Substitutions in a nanobody against a Shimia Rv0623-like transcription factor

The target is an Rv0623-like transcription factor from Shimia, possibly a single domain of it: MTVDELLKQARNLSEEIKGTEGQERYDLHQKLHRAIENIRLQGGHVPAYLRDLDLDLVDEEVEDVFDNMPV

The starting binder is a nanobody, numbered sequentially along its chain: QVQLVESGGGLVQAGGSLRLSCAASGLTSRILDMGWFRQAPGKEREFVAAIKRSGSTKYADSVKGRFTISRDNSKNTQYLQMNSLKPEDTAVYYCAALALRSSGSLTFTVYWGQGTQVTVSS

Structure prediction before any mutation:
């Protein structure tokens, strides 16, 4: 897929993610993350709102790391 | 790479207040959690507080109700407001940031600041 096609896919995924929960939300995020990484691999520019959404969704999925970090 | 610079440490009397700041620079767009740890002489480094991108917070039991962590994502800066300080809060306080690795895999690294001394006298 071209960068423009990947961007369209990522934008559509970003809208589809709204209002989702649980496994559906996780599955859509995996598709969004993959599209964003493919854009980067082709040297394309990822718009800030898609980057921030991807990071926010990672943040939802990550357990509290610092609270459980070995010292 | 992310660099963290702490400021705001110092000497304060018991019952007093102090505000620590930690500014992040570099690849800050990949930062997830931010937090504070502390280490007193002869003791292991211990967790103090953490804050997620969402603003959700967690605290060590020993500081709950006295310390407040906050962050300003537009400045890539986190703050630790320390109230009702006790001599046992004396330690070097370290800023920490959890970041997604730049390779695009879902793996993480932790960046540390150099530490700032907080001393609480009786």
């Amino acid at each position: 897929m071209t960068v423009d096609e990947l961007l369209k896919q990522a934008r559509n995924l970003s809208e589809e993610i709204k209002g989702t929960e649980g496994q559906e939300r996780y599955d859509l995020h995996q598709k969004l993350h993959r599209a964003i990484e493919n854009i980067r691999l082709q040297g394309g520019h990822v718009p800030a709102y898609l980057r921030d959404l991807d990071l926010d969704l990672v943040d939802e999925e990550v357990e509290d790391v610092f609270d459980n970090m070995p010292v | 790479q992310v660099q963290l610079v702490e400021s705001g440490g110092g000497l304060v009397q018991a019952g007093g207040s102090l505000r620590l700041s930690c500014a992040a620079s570099g690849l800050t767009s990949r930062i997830l959690d931010m937090g504070w740890f502390r280490q007193a002489p002869g003791k292991e480094r211990e967790f103090v507080a953490a804050i997620k991108r969402s603003g959700s917070t967690k605290y060590a039991d020993s500081v709950k109700g006295r310390f407040t962590i906050s962050r300003d994502n537009s400045k890539n800066t986190q703050y630790l407001q320390m109230n009702s300080l006790k001599p046992e809060d004396t330690a070097v306080y370290y800023c920490a940031a959890l970041a997604l690795r730049s390779s695009g895999s879902l793996t993480f690294t932790v960046y540390w600041g150099q530490g700032t001394q907080v001393t609480v006298s009786s």

All structures and binding outcomes here are computed predictions, not measurements.

Trial 1. Does changing the binder's lysine 58 to arginine make it stick better to the target?

Result: No, predicted binding stays roughly where it is. In CDR2, the second binding loop, Lys58 forms salt bridges with the target's Asp64 and Asp67. Arginine keeps the positive charge but pairs only with Asp67, which appears to serve about as well. The starting design remains the current lead.

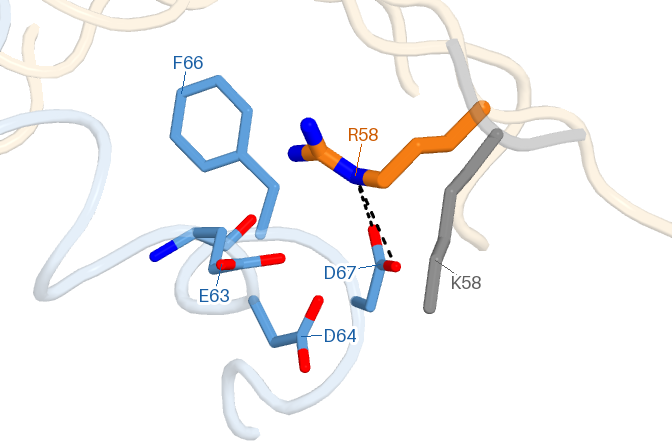
Lysine 58 to arginine, with the old side chain gray, the new one orange, and target Glu63, Asp64, Phe66 and Asp67 blue. Only one of the repeated predictions is pictured each time, with dashes for its possible hydrogen bonds; the description keeps to bonds found in a majority of the models.

Trial 2. Does changing the binder's aspartate 33 to glutamate and alanine 96 to lysine sacrifice binding strength?

Result: Yes, predicted strength falls. Both original residues lie against the target's Phe66, and the variant cannot be placed reliably on the target. A long, charged lysine may fit poorly beside that aromatic ring, though either substitution could be responsible.

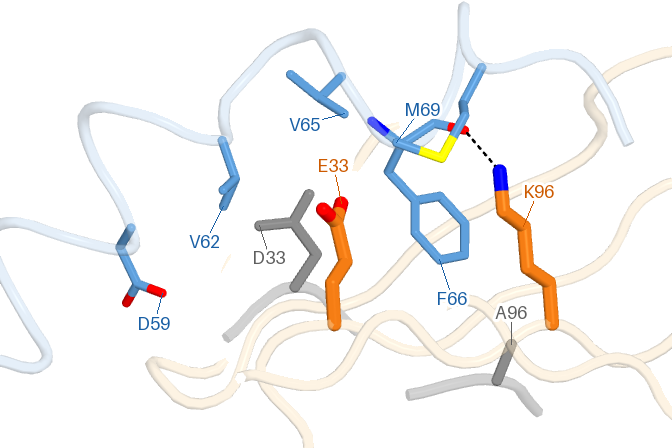
Aspartate 33 to glutamate and alanine 96 to lysine, with target Asp59, Val62, Val65, Phe66 and Met69.

Trial 3. Could changing threonine 107 to glutamate and valine 110 to isoleucine cost the binder some of its grip?

Result: No, the modelled grip stays about as before. In CDR3, position 107 makes no lasting target contact with either side chain. Ile110 keeps valine's contact with target Phe66 and also reaches Met69, but the extra packing brings no clear benefit, and neither substitution is kept.

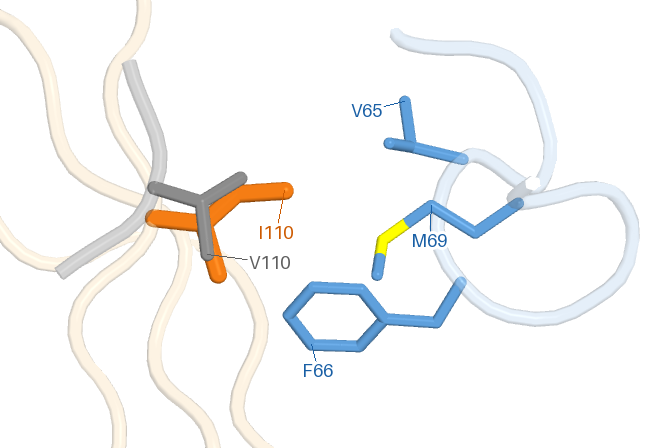
Valine 110 to isoleucine, with target Val65, Phe66 and Met69.

Trial 4. Does changing its arginine 30 to glutamine make the nanobody a weaker binder?

Result: No, predicted binding is essentially unchanged. Arg30 in CDR1 sits near another positive charge, the target's Arg40, while neutral glutamine only grazes Arg40 and Leu55. Any repulsion between the arginines therefore seems to cost little, and the current lead keeps Arg30.

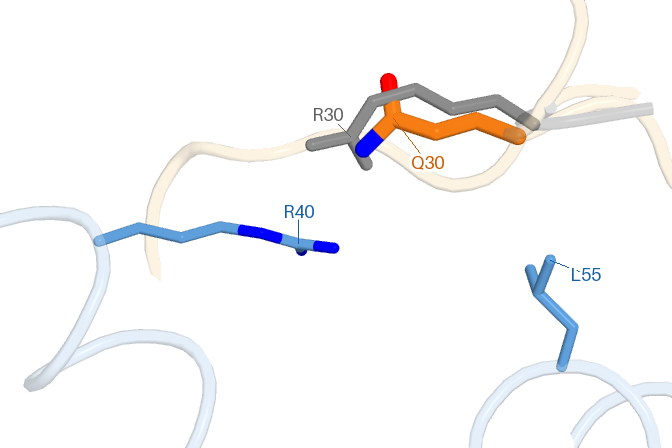
Arginine 30 to glutamine, with target Arg40 and Leu55.

Trial 5. Does changing the binder's serine 29 to glutamine and leucine 98 to phenylalanine do anything to binding?

Result: Yes, it is predicted to weaken it. Binder Ser29 is peripheral, whereas Leu98 in CDR3 nestles against target Val65 and Phe66. A rigid ring might crowd that patch, but the variant has no dependable bound structure to confirm this.

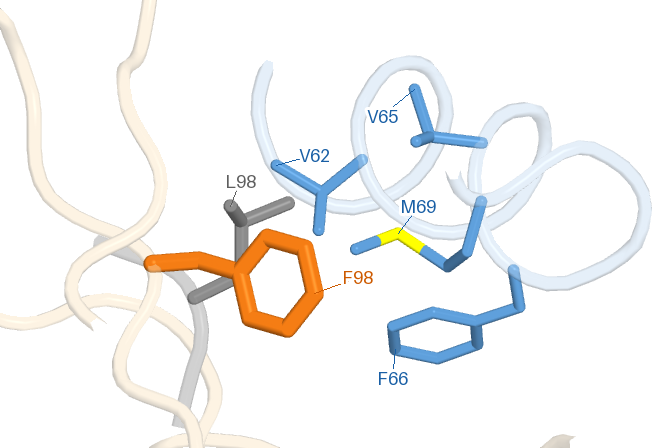
Leucine 98 to phenylalanine, with target Val62, Val65, Phe66 and Met69.

Trial 6. Does the binder stick better after changing leucine 32 to alanine, aspartate 33 to glutamate and glycine 35 to threonine?

Result: No, computed binding is worse. In the current lead, Leu32 covers target Leu55 and Val58, while Asp33 meets target Phe66 and Gly35 just brushes it. Alanine may give up hydrophobic contact, and the other two add bulk near the ring. The variant's placement is uncertain, so these remain possibilities.

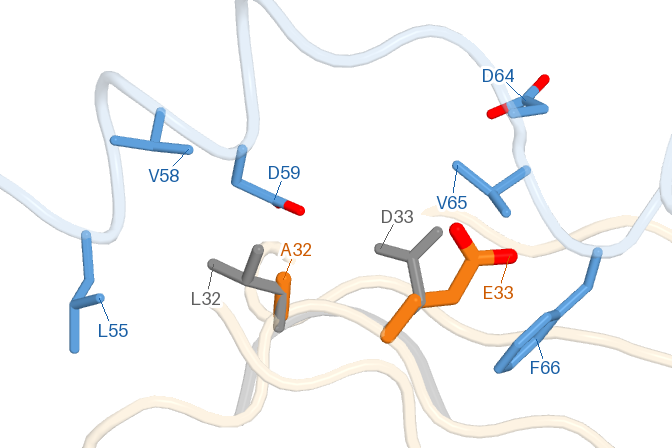
Aspartate 33 to glutamate and leucine 32 to alanine, overlaid on the earlier design's pose, with target Leu55, Val58, Asp59 and Phe66.

Trial 7. Is binding strength sacrificed by changing the binder's serine 29 to threonine and leucine 32 to tyrosine?

Result: Yes, the prediction is a loss of strength. Binder Ser29 hardly reaches target Arg51 and Leu55, so the larger change at 32 is the likelier cause. Tyrosine may suit the target's Leu55 and Val58 less well than leucine does, although no clear binding arrangement emerges.

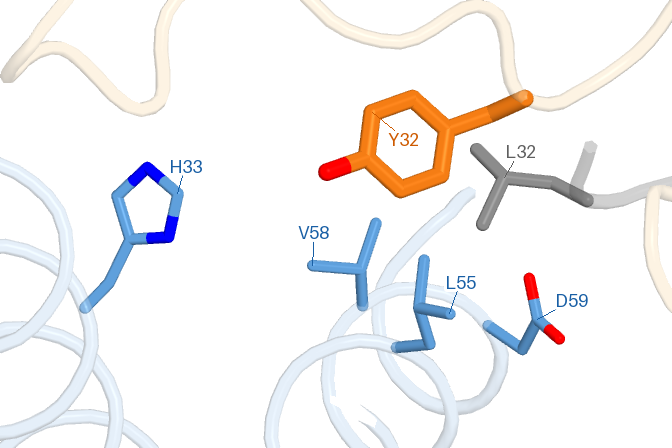
Leucine 32 to tyrosine, with target His33, Leu55, Val58 and Asp59.

Trial 8. Could changing glycine 35 to alanine, arginine 53 to glutamate and leucine 98 to threonine cost the binder some grip?

Result: Yes, the predicted grip loosens. Arg53 in CDR2 forms salt bridges with target Asp52 and Asp56, so glutamate would put a negative charge among acids. Threonine at 98 would also offer less nonpolar surface to target Val65 and Phe66. With the new contacts unresolved, the loss cannot be assigned to one substitution.

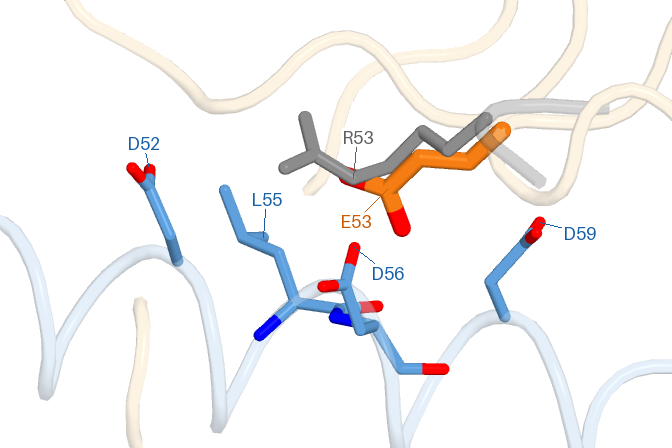
Arginine 53 to glutamate, overlaid on the earlier design's pose, with target Asp52, Leu55, Asp56 and Asp59.

Trial 9. Does changing lysine 52 to threonine, phenylalanine 108 to tyrosine and valine 110 to isoleucine make this nanobody a weaker binder?

Result: Yes, it is predicted to be weaker. The variant's contacts are uncertain, but threonine cannot reproduce the salt bridge from Lys52 to target Asp59. Tyrosine adds a polar hydroxyl where Phe108 meets target Val58 and Val62. Since Ile110 is tolerated in trial 3, the other two substitutions are the stronger suspects.

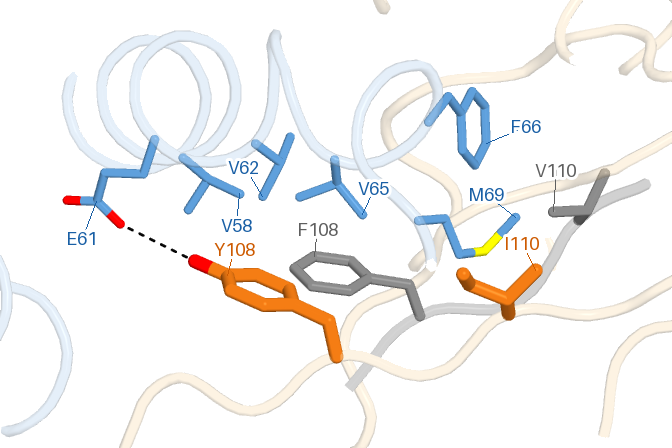
Phenylalanine 108 to tyrosine and valine 110 to isoleucine, with target Val58, Val62, Phe66 and Met69.

Trial 10. Is binding affected at all by changing the binder's arginine 30 to serine, leucine 98 to isoleucine and phenylalanine 108 to leucine?

Result: Yes, modelled binding weakens. Binder Leu98 and Phe108 together cover target Val58, Val62, Val65 and Phe66. Their replacements are still hydrophobic, yet the variant finds no convincing fit. Shape may matter here as well as hydrophobicity, though Ser30 could also contribute.

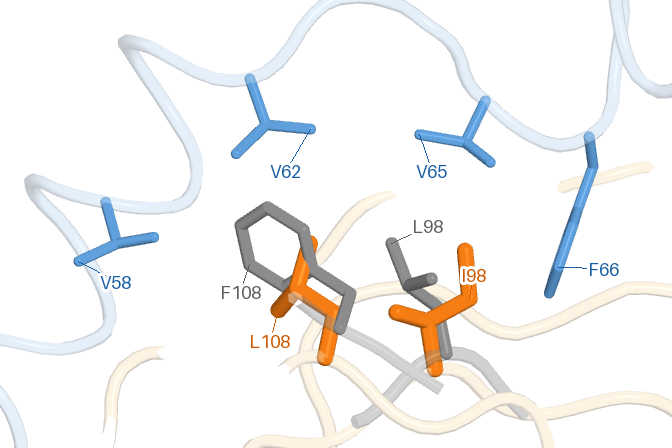
Leucine 98 to isoleucine and phenylalanine 108 to leucine, overlaid on the earlier design's pose, with target Val58, Val62, Val65 and Phe66.

Trial 11. Does changing its serine 103 to aspartate help the binder stick to the target?

Result: No, predicted binding stays about level. Neither side chain at this CDR3 position holds a steady contact with the target, which probably explains why the added charge matters little. The starting design is still the current lead.

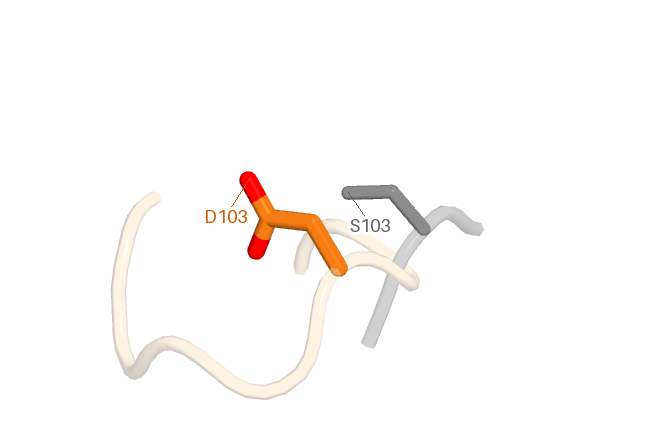
Serine 103 to aspartate, with no target residue near enough to be drawn.

Trial 12. Does changing the binder's glycine 104 to leucine and leucine 106 to phenylalanine sacrifice binding strength?

Result: No, predicted strength improves. Phe106 rests against target His33 as leucine did, and its flat ring may suit the histidine better. Position 104 gives up its backbone hydrogen bond to His33 and only skims target Glu37. Binder Ser103 takes over that bond and adds another to Glu37, suggesting that the loop settles differently. Neither substitution is tested alone, and both enter the current lead.

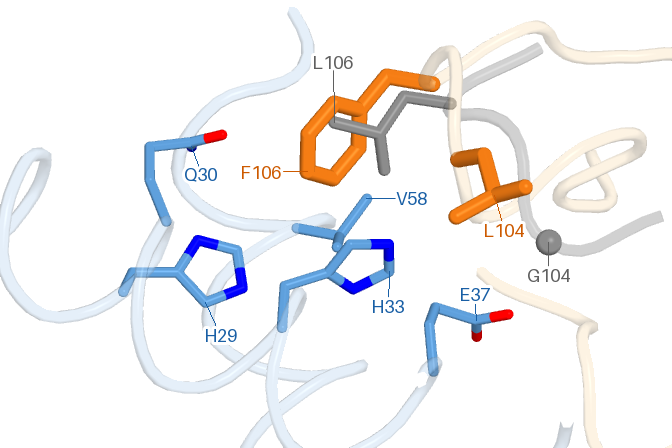
Leucine 106 to phenylalanine and glycine 104 to leucine, with target His29, Gln30, His33, Glu37 and Val58.

Trial 13. Could the binder lose grip through changing glycine 35 to arginine and phenylalanine 106 to asparagine?

Result: Yes, the modelled grip loosens greatly. Asparagine removes the ring that lies against target His33, and arginine puts a large charged group where glycine sits close to target Phe66. Either could be disruptive, and the variant has no trustworthy bound position.

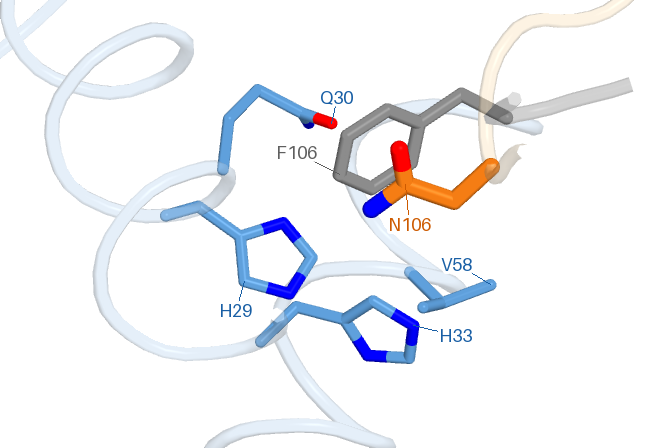
Phenylalanine 106 to asparagine, with target His29, Gln30, His33 and Val58.

Trial 14. Is the nanobody a weaker binder after changing leucine 32 to phenylalanine, aspartate 33 to glutamate and leucine 100 to alanine?

Result: Yes, it is computed to be weaker. Binder Leu32 lies against target Leu55, Val58 and Asp59, where a ring may fit badly, while Leu100 has only a glancing contact with Leu55. The new contacts cannot be established. Binder Glu33 again appears in a poorer variant, but always alongside other substitutions.

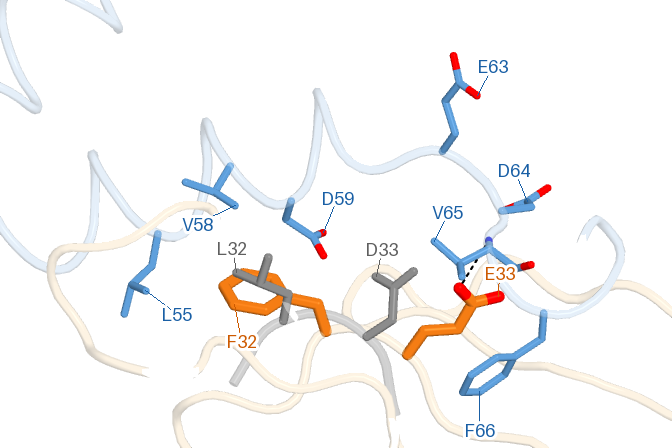
Leucine 32 to phenylalanine and aspartate 33 to glutamate, with target Leu55, Val58, Asp59 and Phe66.

Trial 15. Does changing the binder's leucine 32 to lysine and serine 103 to tyrosine do anything to binding?

Result: Yes, it weakens predicted binding severely. Lysine would bring a charge to the nonpolar target residues Leu55 and Val58. Bulky tyrosine might disturb the hydrogen bonds from Ser103 to target His33 and Glu37. Both explanations are inferred from the current lead, because the variant's binding geometry is unclear.

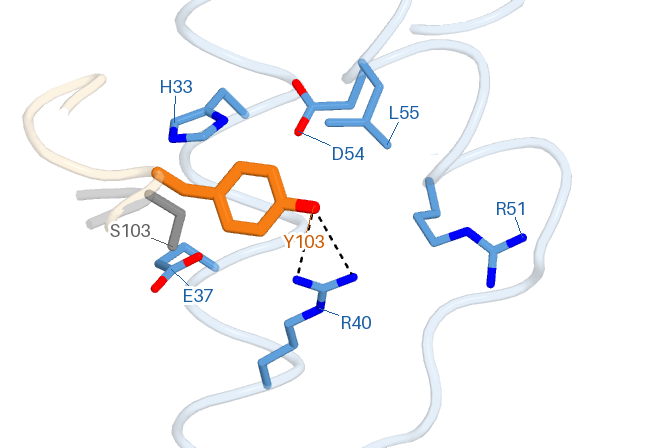
Serine 103 to tyrosine, with target His33, Glu37, Arg40, Arg51, Asp54 and Leu55.

Trial 16. Does changing its serine 103 to glycine make the binder stick better?

Result: Yes, predicted binding improves. Gly103 hydrogen-bonds to both target His33 and Glu37 through its backbone, perhaps because glycine lets the loop turn more freely. Binder Arg30 gains a salt bridge to target Glu37, Leu104 meets target Arg34, and the Ser54 backbone bonds to target Asp59. These gains apparently outweigh losses that include salt bridges to target Asp52 and Asp64. Gly103 joins the current lead.

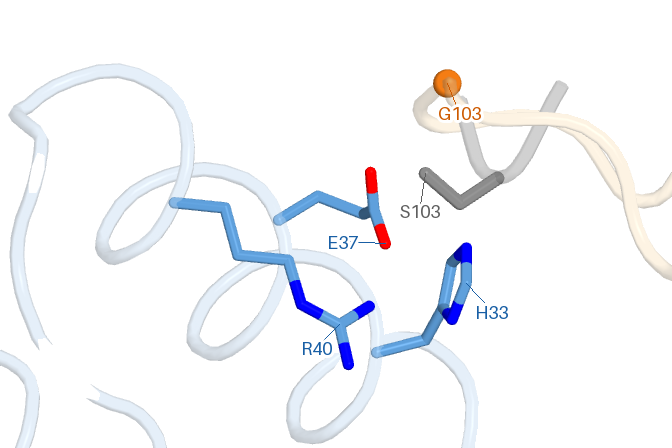
Serine 103 to glycine, with target His33, Glu37 and Arg40.

Trial 17. Does changing the binder's aspartate 33 to glutamine, lysine 52 to arginine and serine 105 to asparagine sacrifice strength?

Result: No, computed binding strength rises. Gln33 removes a negative charge near target Asp59, stays against Phe66, and hydrogen-bonds to the backbone of target Glu63 and Val65. Arg52 keeps lysine's salt bridge to target Asp59 and its bonds to the target backbone, and adds a salt bridge to Asp64. Asn105, like serine, scarcely touches target His33, while binder Arg53 regains its pairing with target Asp52. The contacts point to positions 33 and 52 without separating their effects. All three substitutions pass into the current lead.

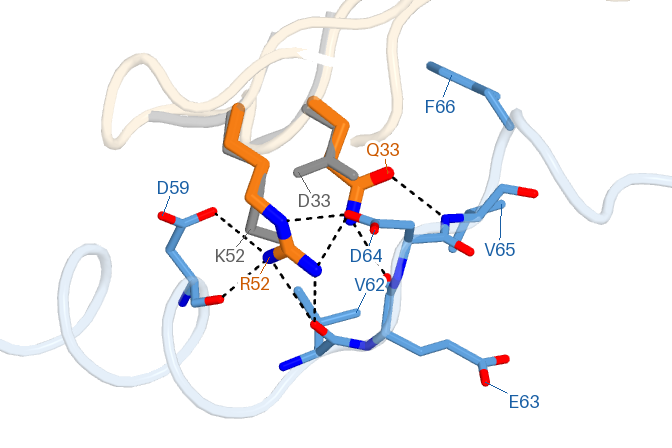
Lysine 52 to arginine and aspartate 33 to glutamine, with target Asp59, Val62, Glu63, Asp64, Val65 and Phe66.

Trial 18. Could changing glycine 103 to proline cost the binder some of its grip?

Result: Yes, the predicted grip loosens. Pro103 leans on target Arg40 but loses glycine's backbone hydrogen bonds to His33 and Glu37, and binder Arg30 loses its salt bridge to Glu37. Proline has no backbone NH and restricts the chain, which probably prevents the earlier loop arrangement.

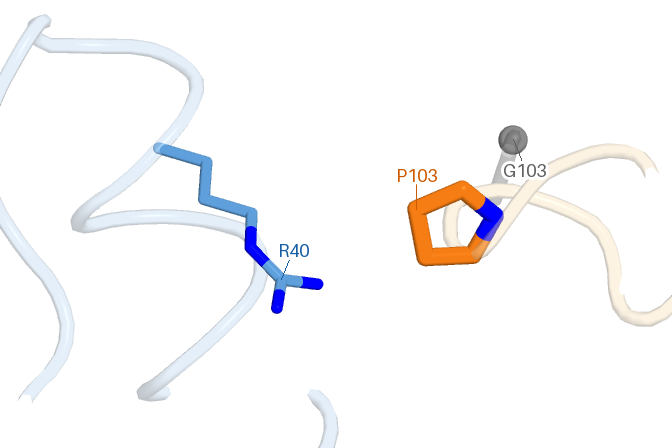
Glycine 103 to proline, with the old binder overlaid on the new pose beside target Arg40.

Trial 19. Does changing the binder's glutamine 33 to tryptophan have any effect on binding?

Result: Yes, predicted binding becomes far weaker. Tryptophan lacks the amide with which glutamine bonds to the backbone of target Glu63 and Val65, and it is probably too large for the space beside Phe66. No reliable complex emerges, and Gln33 stays.

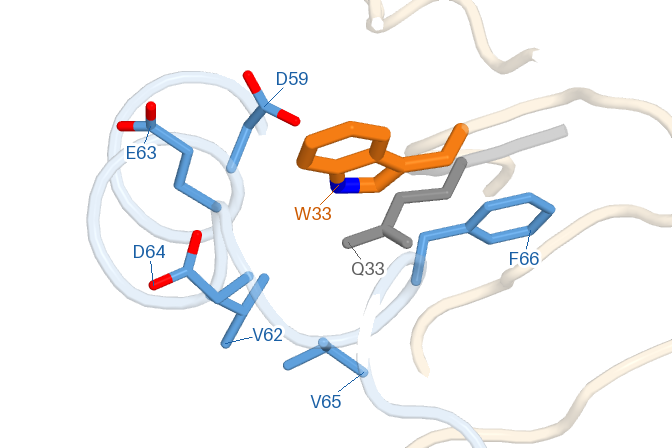
Glutamine 33 to tryptophan, with target Asp59, Val62, Glu63, Asp64, Val65 and Phe66.

The best design overall comes from trial 17 and carries Gln33, Arg52, Gly103, Leu104, Asn105 and Phe106. It is predicted to bind far better than the start, with a confidently modelled interface.

Its sequence is: QVQLVESGGGLVQAGGSLRLSCAASGLTSRILQMGWFRQAPGKEREFVAAIRRSGSTKYADSVKGRFTISRDNSKNTQYLQMNSLKPEDTAVYYCAALALRSGLNFTFTVYWGQGTQVTVSS

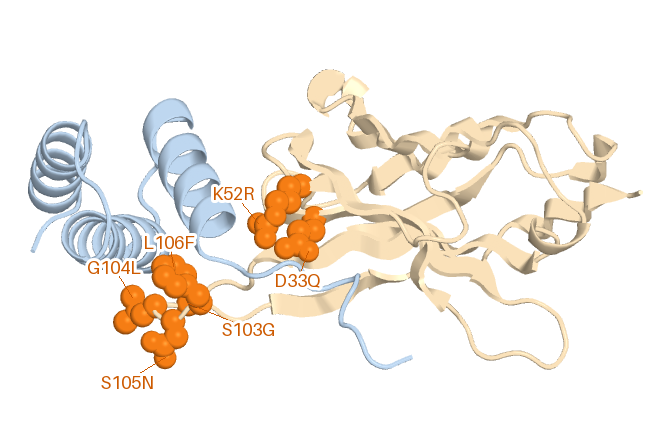
The whole final complex, with the target pale blue, the binder pale orange and side chains that differ from the start as orange spheres.

Against this target, the predictions favor a close hydrophobic fit around its Phe66 and neighboring Val65 and Met69. The binder supplies this with framework aromatics Phe37, Phe47 and Trp112, small Ala50 and Ala96, and aliphatic Leu98 and Val110. Binder Leu32, Leu100 and Phe108 extend the nonpolar surface over target Val58, and Phe106 covers target His29 and His33.

For the target's acidic stretch from Asp52 to Asp67, they favor positive side chains at binder positions 52, 53 and 58, together with a neutral amide at 33 that can bond to the target backbone. At binder position 103 they favor glycine, whose backbone reaches target His33 and Glu37.

The clearest things to avoid in the binder are tryptophan at 33 and proline at 103, each predicted to weaken binding on its own. Less certainly, because the substitutions come in groups, the predictions also disfavor glutamate at 33, replacing Leu32, Leu98 or Phe108, enlarging Gly35 or Ala96, making 106 polar, and giving up the positive charge at 52 or 53.